Designing a small binder against a bacterial transglycosylase

The target is a transglycosylase SLT domain-containing protein from Pseudomonadota: MTDKLAWGAHVSSAFRTRVRAIGANLGIDPNNLMACMAWESGETFSSSVANMAGSGAVGLIQFMPATAAAMGTTTAKLAALTPVQQLDWVERYFRPYGRLKTLADVYMAILWPAAIGKPMDAVLWSKAVKPTTYRQNAGLDANRDGIITKIECAGKVYAKLEKGLLPEHAA

The starting binder is an 83-residue minibinder: DDFDEIAARLSRDLSKSYDPDNPEGNDPEAAREAVAKADAFYDAIDAGDVDRAAELFIRDYPRFYRRYFPDEEVLRRFLRFMM

Predicted structure:
């Protein structure tokens, strides 16, 4: 089966159709969108799943309140949408970034847009330079050397892509 | 899942709560309060003070605790893993 979508078994057929359309519209591999949404939503693909540290972030890509406001909506309104309806807002979010060619850069658009296009060994944060931001992201420092790189962050979504393509998850 | 994935999930949730370099994601007062909570927690982690870290985690991140940890003993093992 050559046309299965990563994590497709976890979502409706309408959701799969919409993600493929978004991918075509934006020039993004729909599997990369699915992997990022799996990571961001804790594999639930819920339009209303909330950030557990109390930020007010919700949904498929954990829309922040300020991000929602900049797009002309609110996190409450986004959370009230079905997952398929929320995909319209996912498309709006990604549109300014153009054709994101790699899974790493799809994730950088969500995590740290300044790193889009940078080499995979690029340092995002370090204890020495940005100690507060490093501390908040220390769980992404896979080798615990005090430096968080693009490849360390992207590894989380690459793992979700690999898992999502397993027969029990793909559709 | 495993403790590496739980640590990464914690960081993802914390960074979206209060990124001091991205004010669009924060109410300034809420951001200052969230930074203070995280600093106290990570101070306990840096000190190796598992009892204090557990107290703060349960108090300040109760939803995360309930989601990922069946009891305080599993939480304490995770906190030691972070140290």
């Amino acid at each position: 089966m050559t046309d299965k979508l990563a994590w497709g078994a976890h979502v409706s057929s309408a959701f799969r159709t919409r993600v493929r359309a978004i991918g075509a519209n934006l020039g993004i591999d729909p599997n990369n969108l699915m992997a990022c949404m799996a990571w961001e939503s804790g594999e639930t693909f819920s339009s209303s799943v909330a950030n557990m540290a109390g930020s007010g972030a919700v949904g498929l890509i954990q829309f922040m309140p300020a991000t929602a406001a900049a797009m002309g909506t609110t996190t409450a309104k986004l959370a009230a949408l079905t997952p398929v309806q929320q995909l319209d807002w996912v498309e709006r979010y990604f549109r300014p970034y153009g054709r994101l060619k790699t899974l790493a850069d799809v994730y950088m658009a969500i995590l740290w847009p300044a790193a889009i296009g940078k080499p995979m060994d690029a340092v995002l944060w370090s204890k020495a330079v940005k100690p507060t931001t490093y501390r908040q992201n220390a769980g992404l420092d896979a080798n615990r050397d005090g430096i968080i790189t693009k490849i360390e962050c992207a590894g989380k979504v690459y793992a979700k892509l690999e898992k999502g393509l397993l027969p029990e998850h793909a559709a | 899942d495993d403790f590496d994935e739980i640590a990464a999930r914690l960081s993802r949730d914390l960074s979206k709560s209060y990124d001091p370099d991205n004010p669009e994601g924060n109410d300034p007062e809420a951001a200052r309060e969230a930074v203070a909570k995280a600093d106290a927690f990570y101070d306990a982690i840096d000190a190796g003070d598992v009892d204090r870290a557990a107290e703060l985690f349960i108090r300040d991140y109760p939803r995360f605790y309930r989601r990922y940890f069946p009891d305080e003993e599993v939480l304490r093992r995770f906190l030691r893993f972070m140290m």

The binder's first helix lies between the target's W39 and E40 on one side and its Q136 to G139 stretch on the other. Its second helix faces the target's R135, while later helices reach the target's M52 and R144. Every structure and outcome here comes from computation, with nothing measured. Each trial alters the best design so far, called the reference, and is compared with it.

Problem. Trial 1 makes R9S and S15Q in the binder's first helix. R9 hydrogen-bonds to the backbone of target W39, and S15 grazes target Q136 and N137. What follows from shortening one and lengthening the other?

Solution. The prediction is about level, so the reference stays. Q15 packs against target L111 and hydrogen-bonds to N137. Binder R12 takes over the bond to W39 but loses its salt bridge to target E40. Gains and losses seem to cancel.

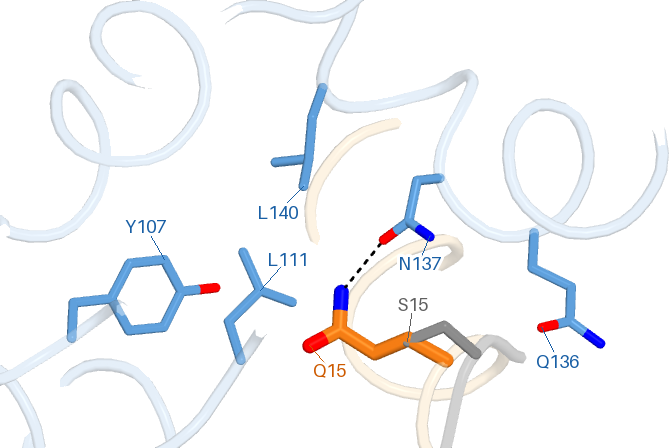
Binder S15Q near target L111, Q136 and N137, with the old side chain gray, the new one orange and target residues blue. These views use one predicted model apiece and draw its polar contacts as dashes; a bond that most other predictions lack is treated as absent in the text.

Problem. Trial 2 makes R9W and D39W. Binder R9 bonds to the target's W39, while binder D39, in the second helix, forms a salt bridge with target R135. How do tryptophans fare here?

Solution. They come out behind in the prediction, and the binder cannot be placed reliably. Added bulk or the loss of a charge pair could be responsible.

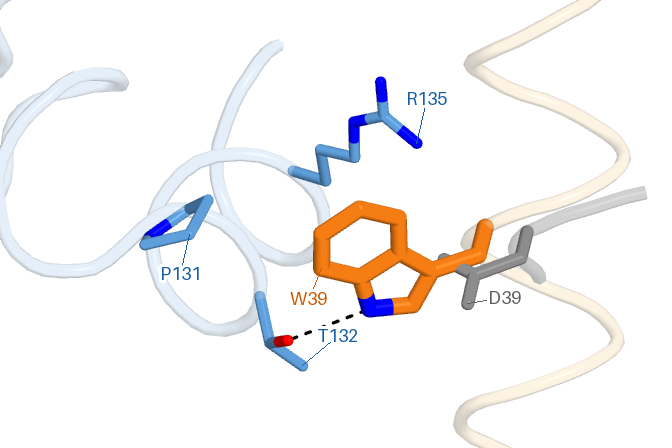
Binder D39W near target P131, T132 and R135.

Problem. Trial 3 makes S11F alone. In the first helix, S11 rests on target N137 and hydrogen-bonds to the backbone of A138 and G139. What does an aromatic ring do here?

Solution. The variant comes out behind, with no dependable model of the complex. Phenylalanine has no hydroxyl for those bonds and is probably too large to sit so near the target's backbone.

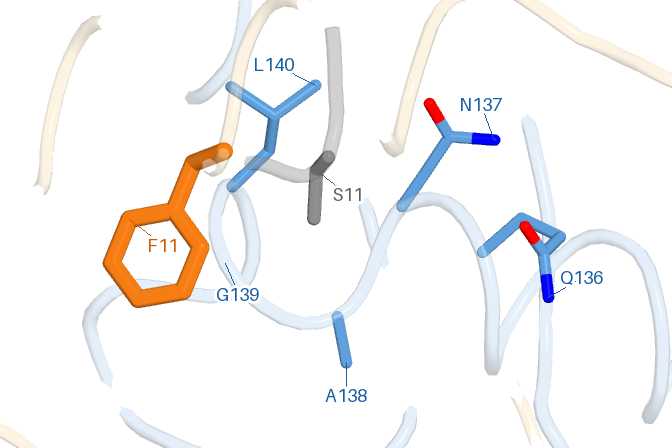
Binder S11F beside target N137, A138 and G139.

Problem. Trial 4 makes Y18S in the loop after the first helix. Y18 hydrogen-bonds through its backbone to target Q136. How much does its ring matter?

Solution. The prediction hardly moves, and the reference stays. S18 also bonds to Q136, which suggests that the ring is dispensable, although the salt bridge from binder K16 to target E40 disappears.

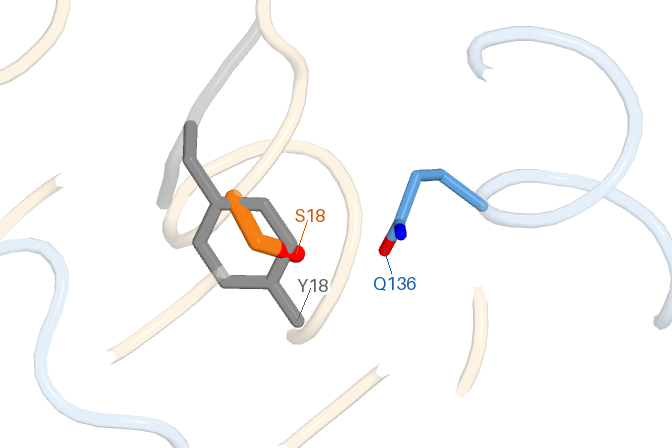
Binder Y18S beside target Q136.

Problem. Trial 5 pairs R12K with D46H. Binder R12 lies against target W39 and forms a salt bridge with E40, while D46, in the second helix, pairs with target R135. What happens when both change?

Solution. This pair comes out behind, and its placement is uncertain. Lysine keeps the charge but lacks arginine's flat, hydrogen-bonding tip, and histidine gives up the negative charge. Either could explain the result.

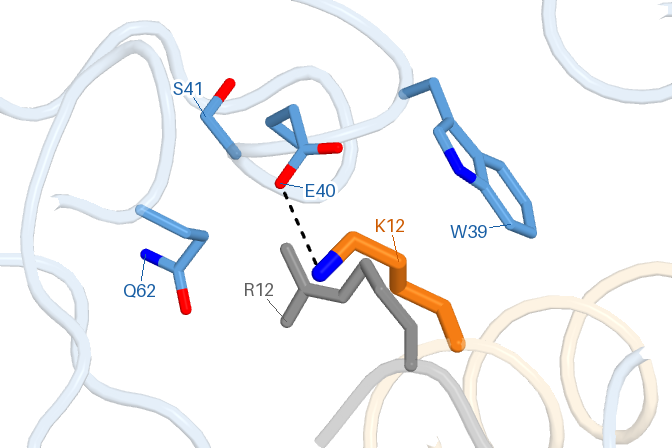
Binder R12K near target W39, E40 and Q62.

Problem. Trial 6 makes R9I and R63A. Binder R9 bonds to the backbone of target W39, and R63, in the fourth helix, only brushes target N51 and M52. What comes of removing both arginines?

Solution. The design comes out ahead in the prediction and becomes the reference. I9 packs against W39, whose backbone now bonds to binder R12, and A63 just reaches M52. Binder L14 and Y68 gain packing on target Q136 and M52, respectively. A nonpolar neighbor plausibly suits the tryptophan, though the substitutions share the credit.

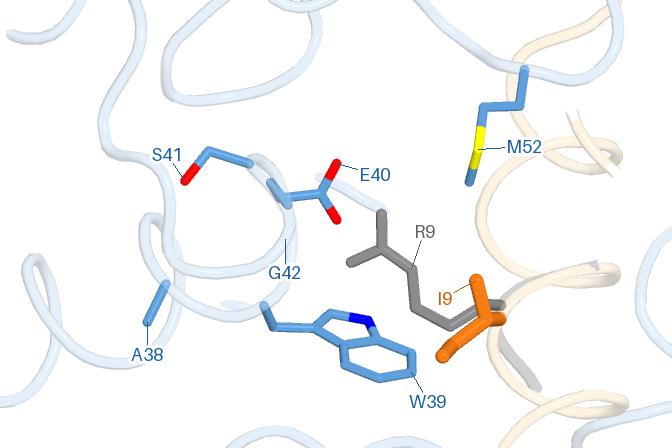
Binder R9I near target W39, G42 and M52.

Problem. Trial 7 makes I9R and F81R. Binder I9 packs against target W39, and F81, in the last helix, bonds through its backbone to target R144. How does the site receive these arginines?

Solution. The prediction puts them behind. R9 merely skims target W39, G42 and M52, and R81 holds no lasting contact. Lost packing may matter, as may a positive charge near R144.

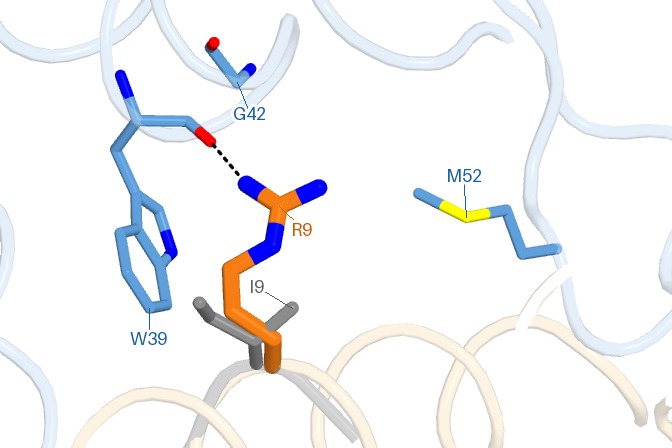
Binder I9R near target W39, G42 and M52.

Problem. Trial 8 makes A7M and R67L. A7, in the first helix, lightly touches target G139, and R67, in the fourth, packs against target M52. What do these hydrophobic replacements bring?

Solution. They come out far behind, with no trustworthy binding arrangement. Methionine might crowd the target near G139, or leucine might lack the reach of arginine, but there are no reliable contacts to decide between them.

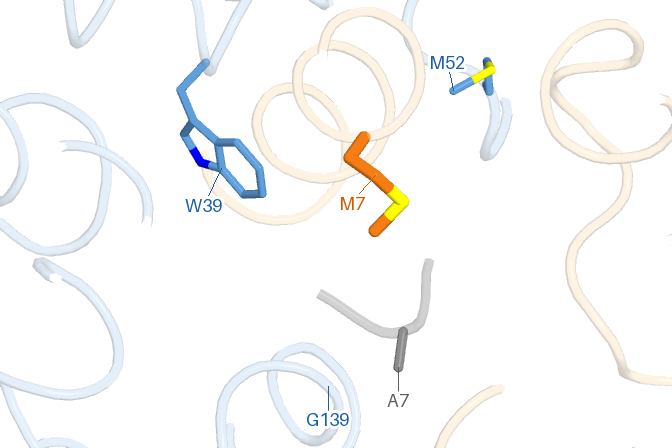
Binder A7M with target W39, M52 and G139, the variant laid onto the earlier design's pose.

Problem. Trial 9 makes D21R alone. In the reference, this binder loop aspartate has no stable contact with the target. What does a longer, oppositely charged side chain do?

Solution. It comes out ahead, and R21 is carried forward. It hydrogen-bonds to target Y93 and Y97 and packs against Y93 and P113, while binder D19 gains contacts with target M64, A66 and T67. Arginine's reach probably helps anchor the loop.

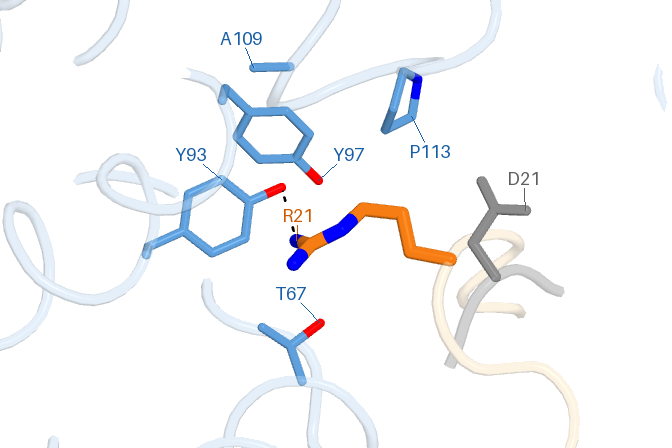
Binder D21R near target Y93, Y97 and P113.

Problem. Trial 10 makes P20L and N26F in the same loop. Binder P20 packs against target W112, and N26 grazes target A66. How does the loop respond?

Solution. The variant comes out behind in the prediction. L20 has only slight contact with W112, F26 still only grazes A66, and binder D19 loses its bond to target T67. Proline's rigidity may have helped shape the loop.

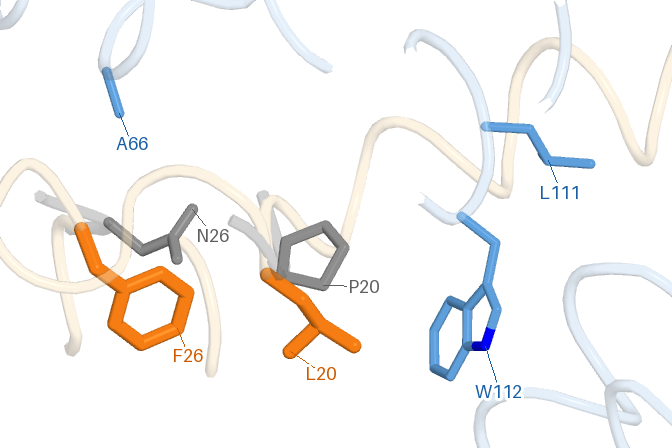
Binder P20L and N26F near target A66, L111 and W112.

Problem. Trial 11 makes S15N and K16M, late in the first helix. S15 brushes target L111, Q136 and N137. K16 forms a salt bridge with target E40 and lies along A57, Q62 and M64. What is the effect?

Solution. The design lands far behind in the prediction. N15 makes the same faint contacts, while M16 packs against target S55 and M64 but cannot pair with E40. The missing lysine is a likely cause, though trial 4 lost that salt bridge at little cost, so its packing or the asparagine may also matter.

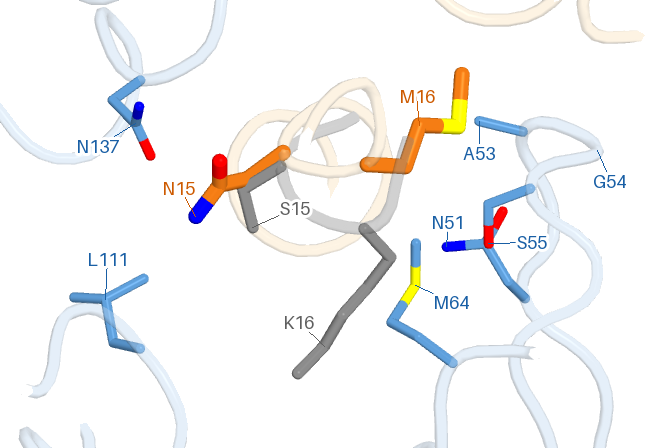
Binder K16M and S15N near target S55, M64, L111 and N137.

Problem. Trial 12 makes S11K and V35I. Binder S11 hydrogen-bonds to the target backbone from N137 to G139, and V35, in the second helix, rests on target T132. How do larger side chains fare?

Solution. They come out far behind. K11 touches G139 without serine's hydrogen bonds, and I35 shifts onto target R135 and Q136. Together with trial 3, this suggests that position 11 needs a small hydrogen-bonding residue.

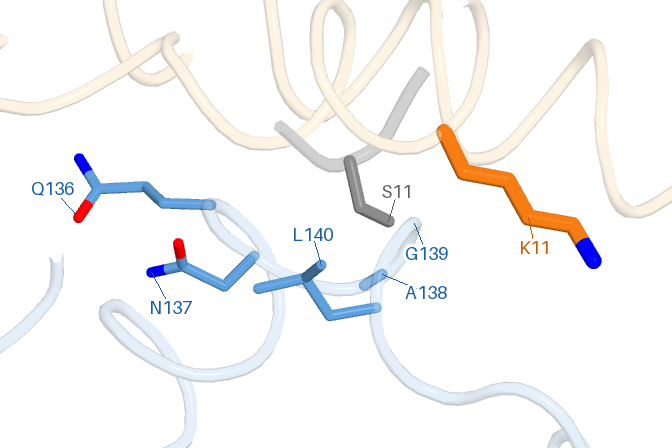
Binder S11K beside target N137, A138 and G139.

Problem. Trial 13 makes S17T and A38I. S17, ending the first helix, skims target S55 and Q136, and A38, in the second helix, skims Q136. What does branching do at these positions?

Solution. The pair comes out ahead in the prediction, and both enter the reference. T17 packs against target A53 and S55, and I38 against R135 and Q136. The extra carbons probably fill gaps, though neither substitution is tested alone.

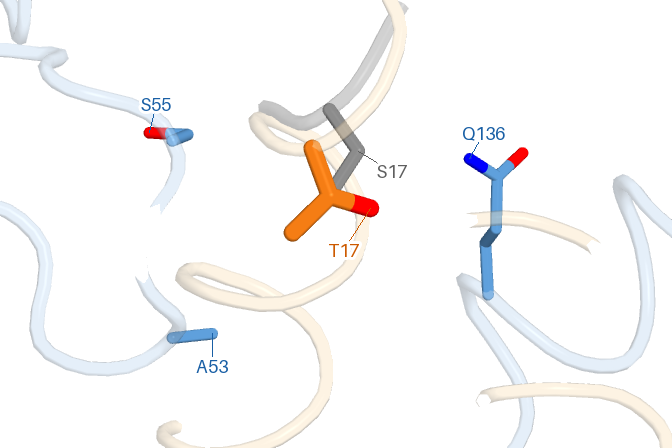
Binder S17T near target A53, S55 and Q136.

Problem. Trial 14 makes Y18F and Y42L. Binder Y18 now lightly touches target M64 and Q136, while Y42, in the second helix, packs against target R135 and A138. What happens without these tyrosines?

Solution. The variant comes out behind. F18 packs against Q136, but L42 loses R135 and only brushes target A138 and R144. Since position 18 tolerated serine, the loss of the broad ring at 42 is the likelier cause.

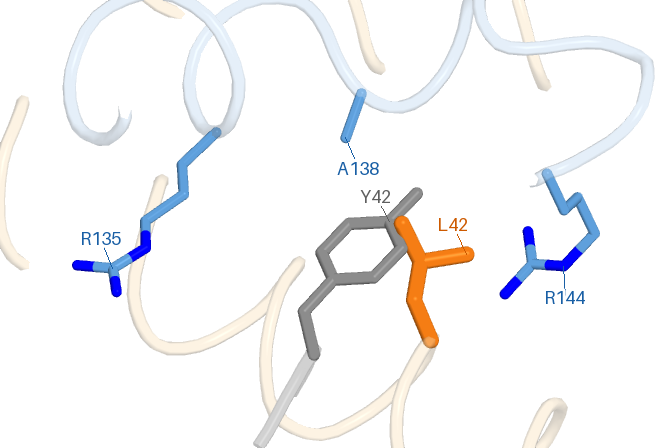
Binder Y42L near target R135, A138 and R144.

Problem. Trial 15 makes R21D and M82E. Binder R21 hydrogen-bonds to target T67, Y93 and the I110 backbone, and packs against Y93 and P113. M82, near the binder's end, grazes target R144. How do acidic residues fare here?

Solution. They come out ahead in the prediction and are kept. E82 forms a salt bridge with R144, and D21 packs against and hydrogen-bonds to target W112. Because arginine beat aspartate in trial 9, the gain may come from E82, or from aspartate finding a partner in the altered design.

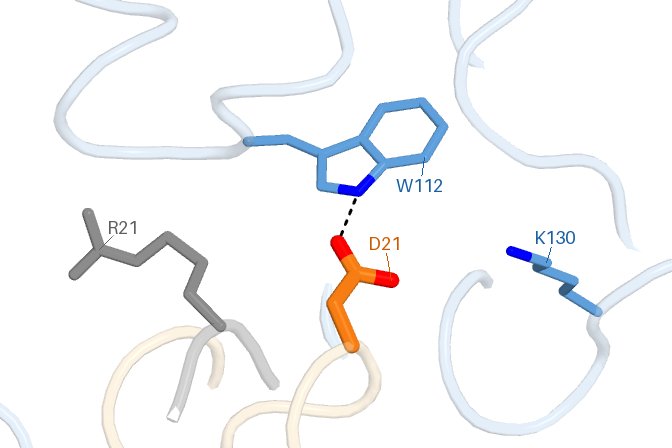
Binder R21D near target W112 and K130, the old binder laid onto the new pose.

This last reference is the best design overall, carrying R9I, S17T, A38I, R63A and M82E. It comes out far ahead of the start in the prediction, with a confidently modelled interface.

Its sequence is: DDFDEIAAILSRDLSKTYDPDNPEGNDPEAAREAVAKIDAFYDAIDAGDVDRAAELFIRDYPAFYRRYFPDEEVLRRFLRFEM

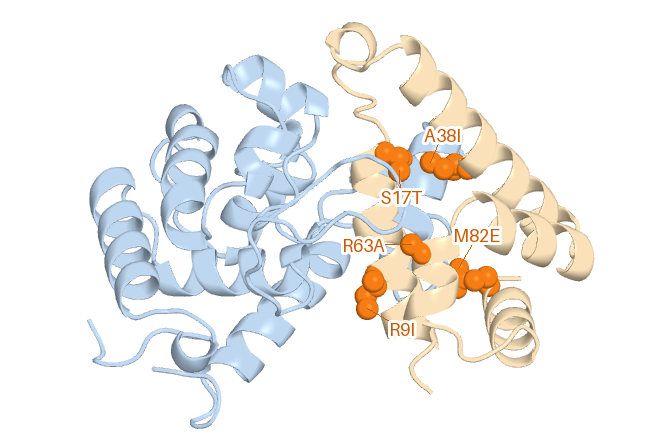
The final complex, with the target pale blue, the binder pale orange and side chains that differ from the start as orange spheres.

The predictions favor a first helix with a small serine at 11 against the target's N137 to G139 backbone, isoleucine at 9 and arginine at 12 against target W39, lysine at 16 by target E40, and threonine at 17 against target S55. Around target R135, they favor binder aspartates at 39, 43 and 46, with I38 and Y42 supplying packing. Binder A63, F64 and R67 cover target M52, and an acid at 82 complements target R144.

In the binder's loop, position 18 looks tolerant, proline seems preferable at 20, and the choice at 21 may depend on context. The clearest thing to avoid is bulk at 11. Enlarging A7, replacing R67 or Y42 with leucine, and removing the charges facing target E40 and R135 also look risky, though that evidence comes from paired substitutions.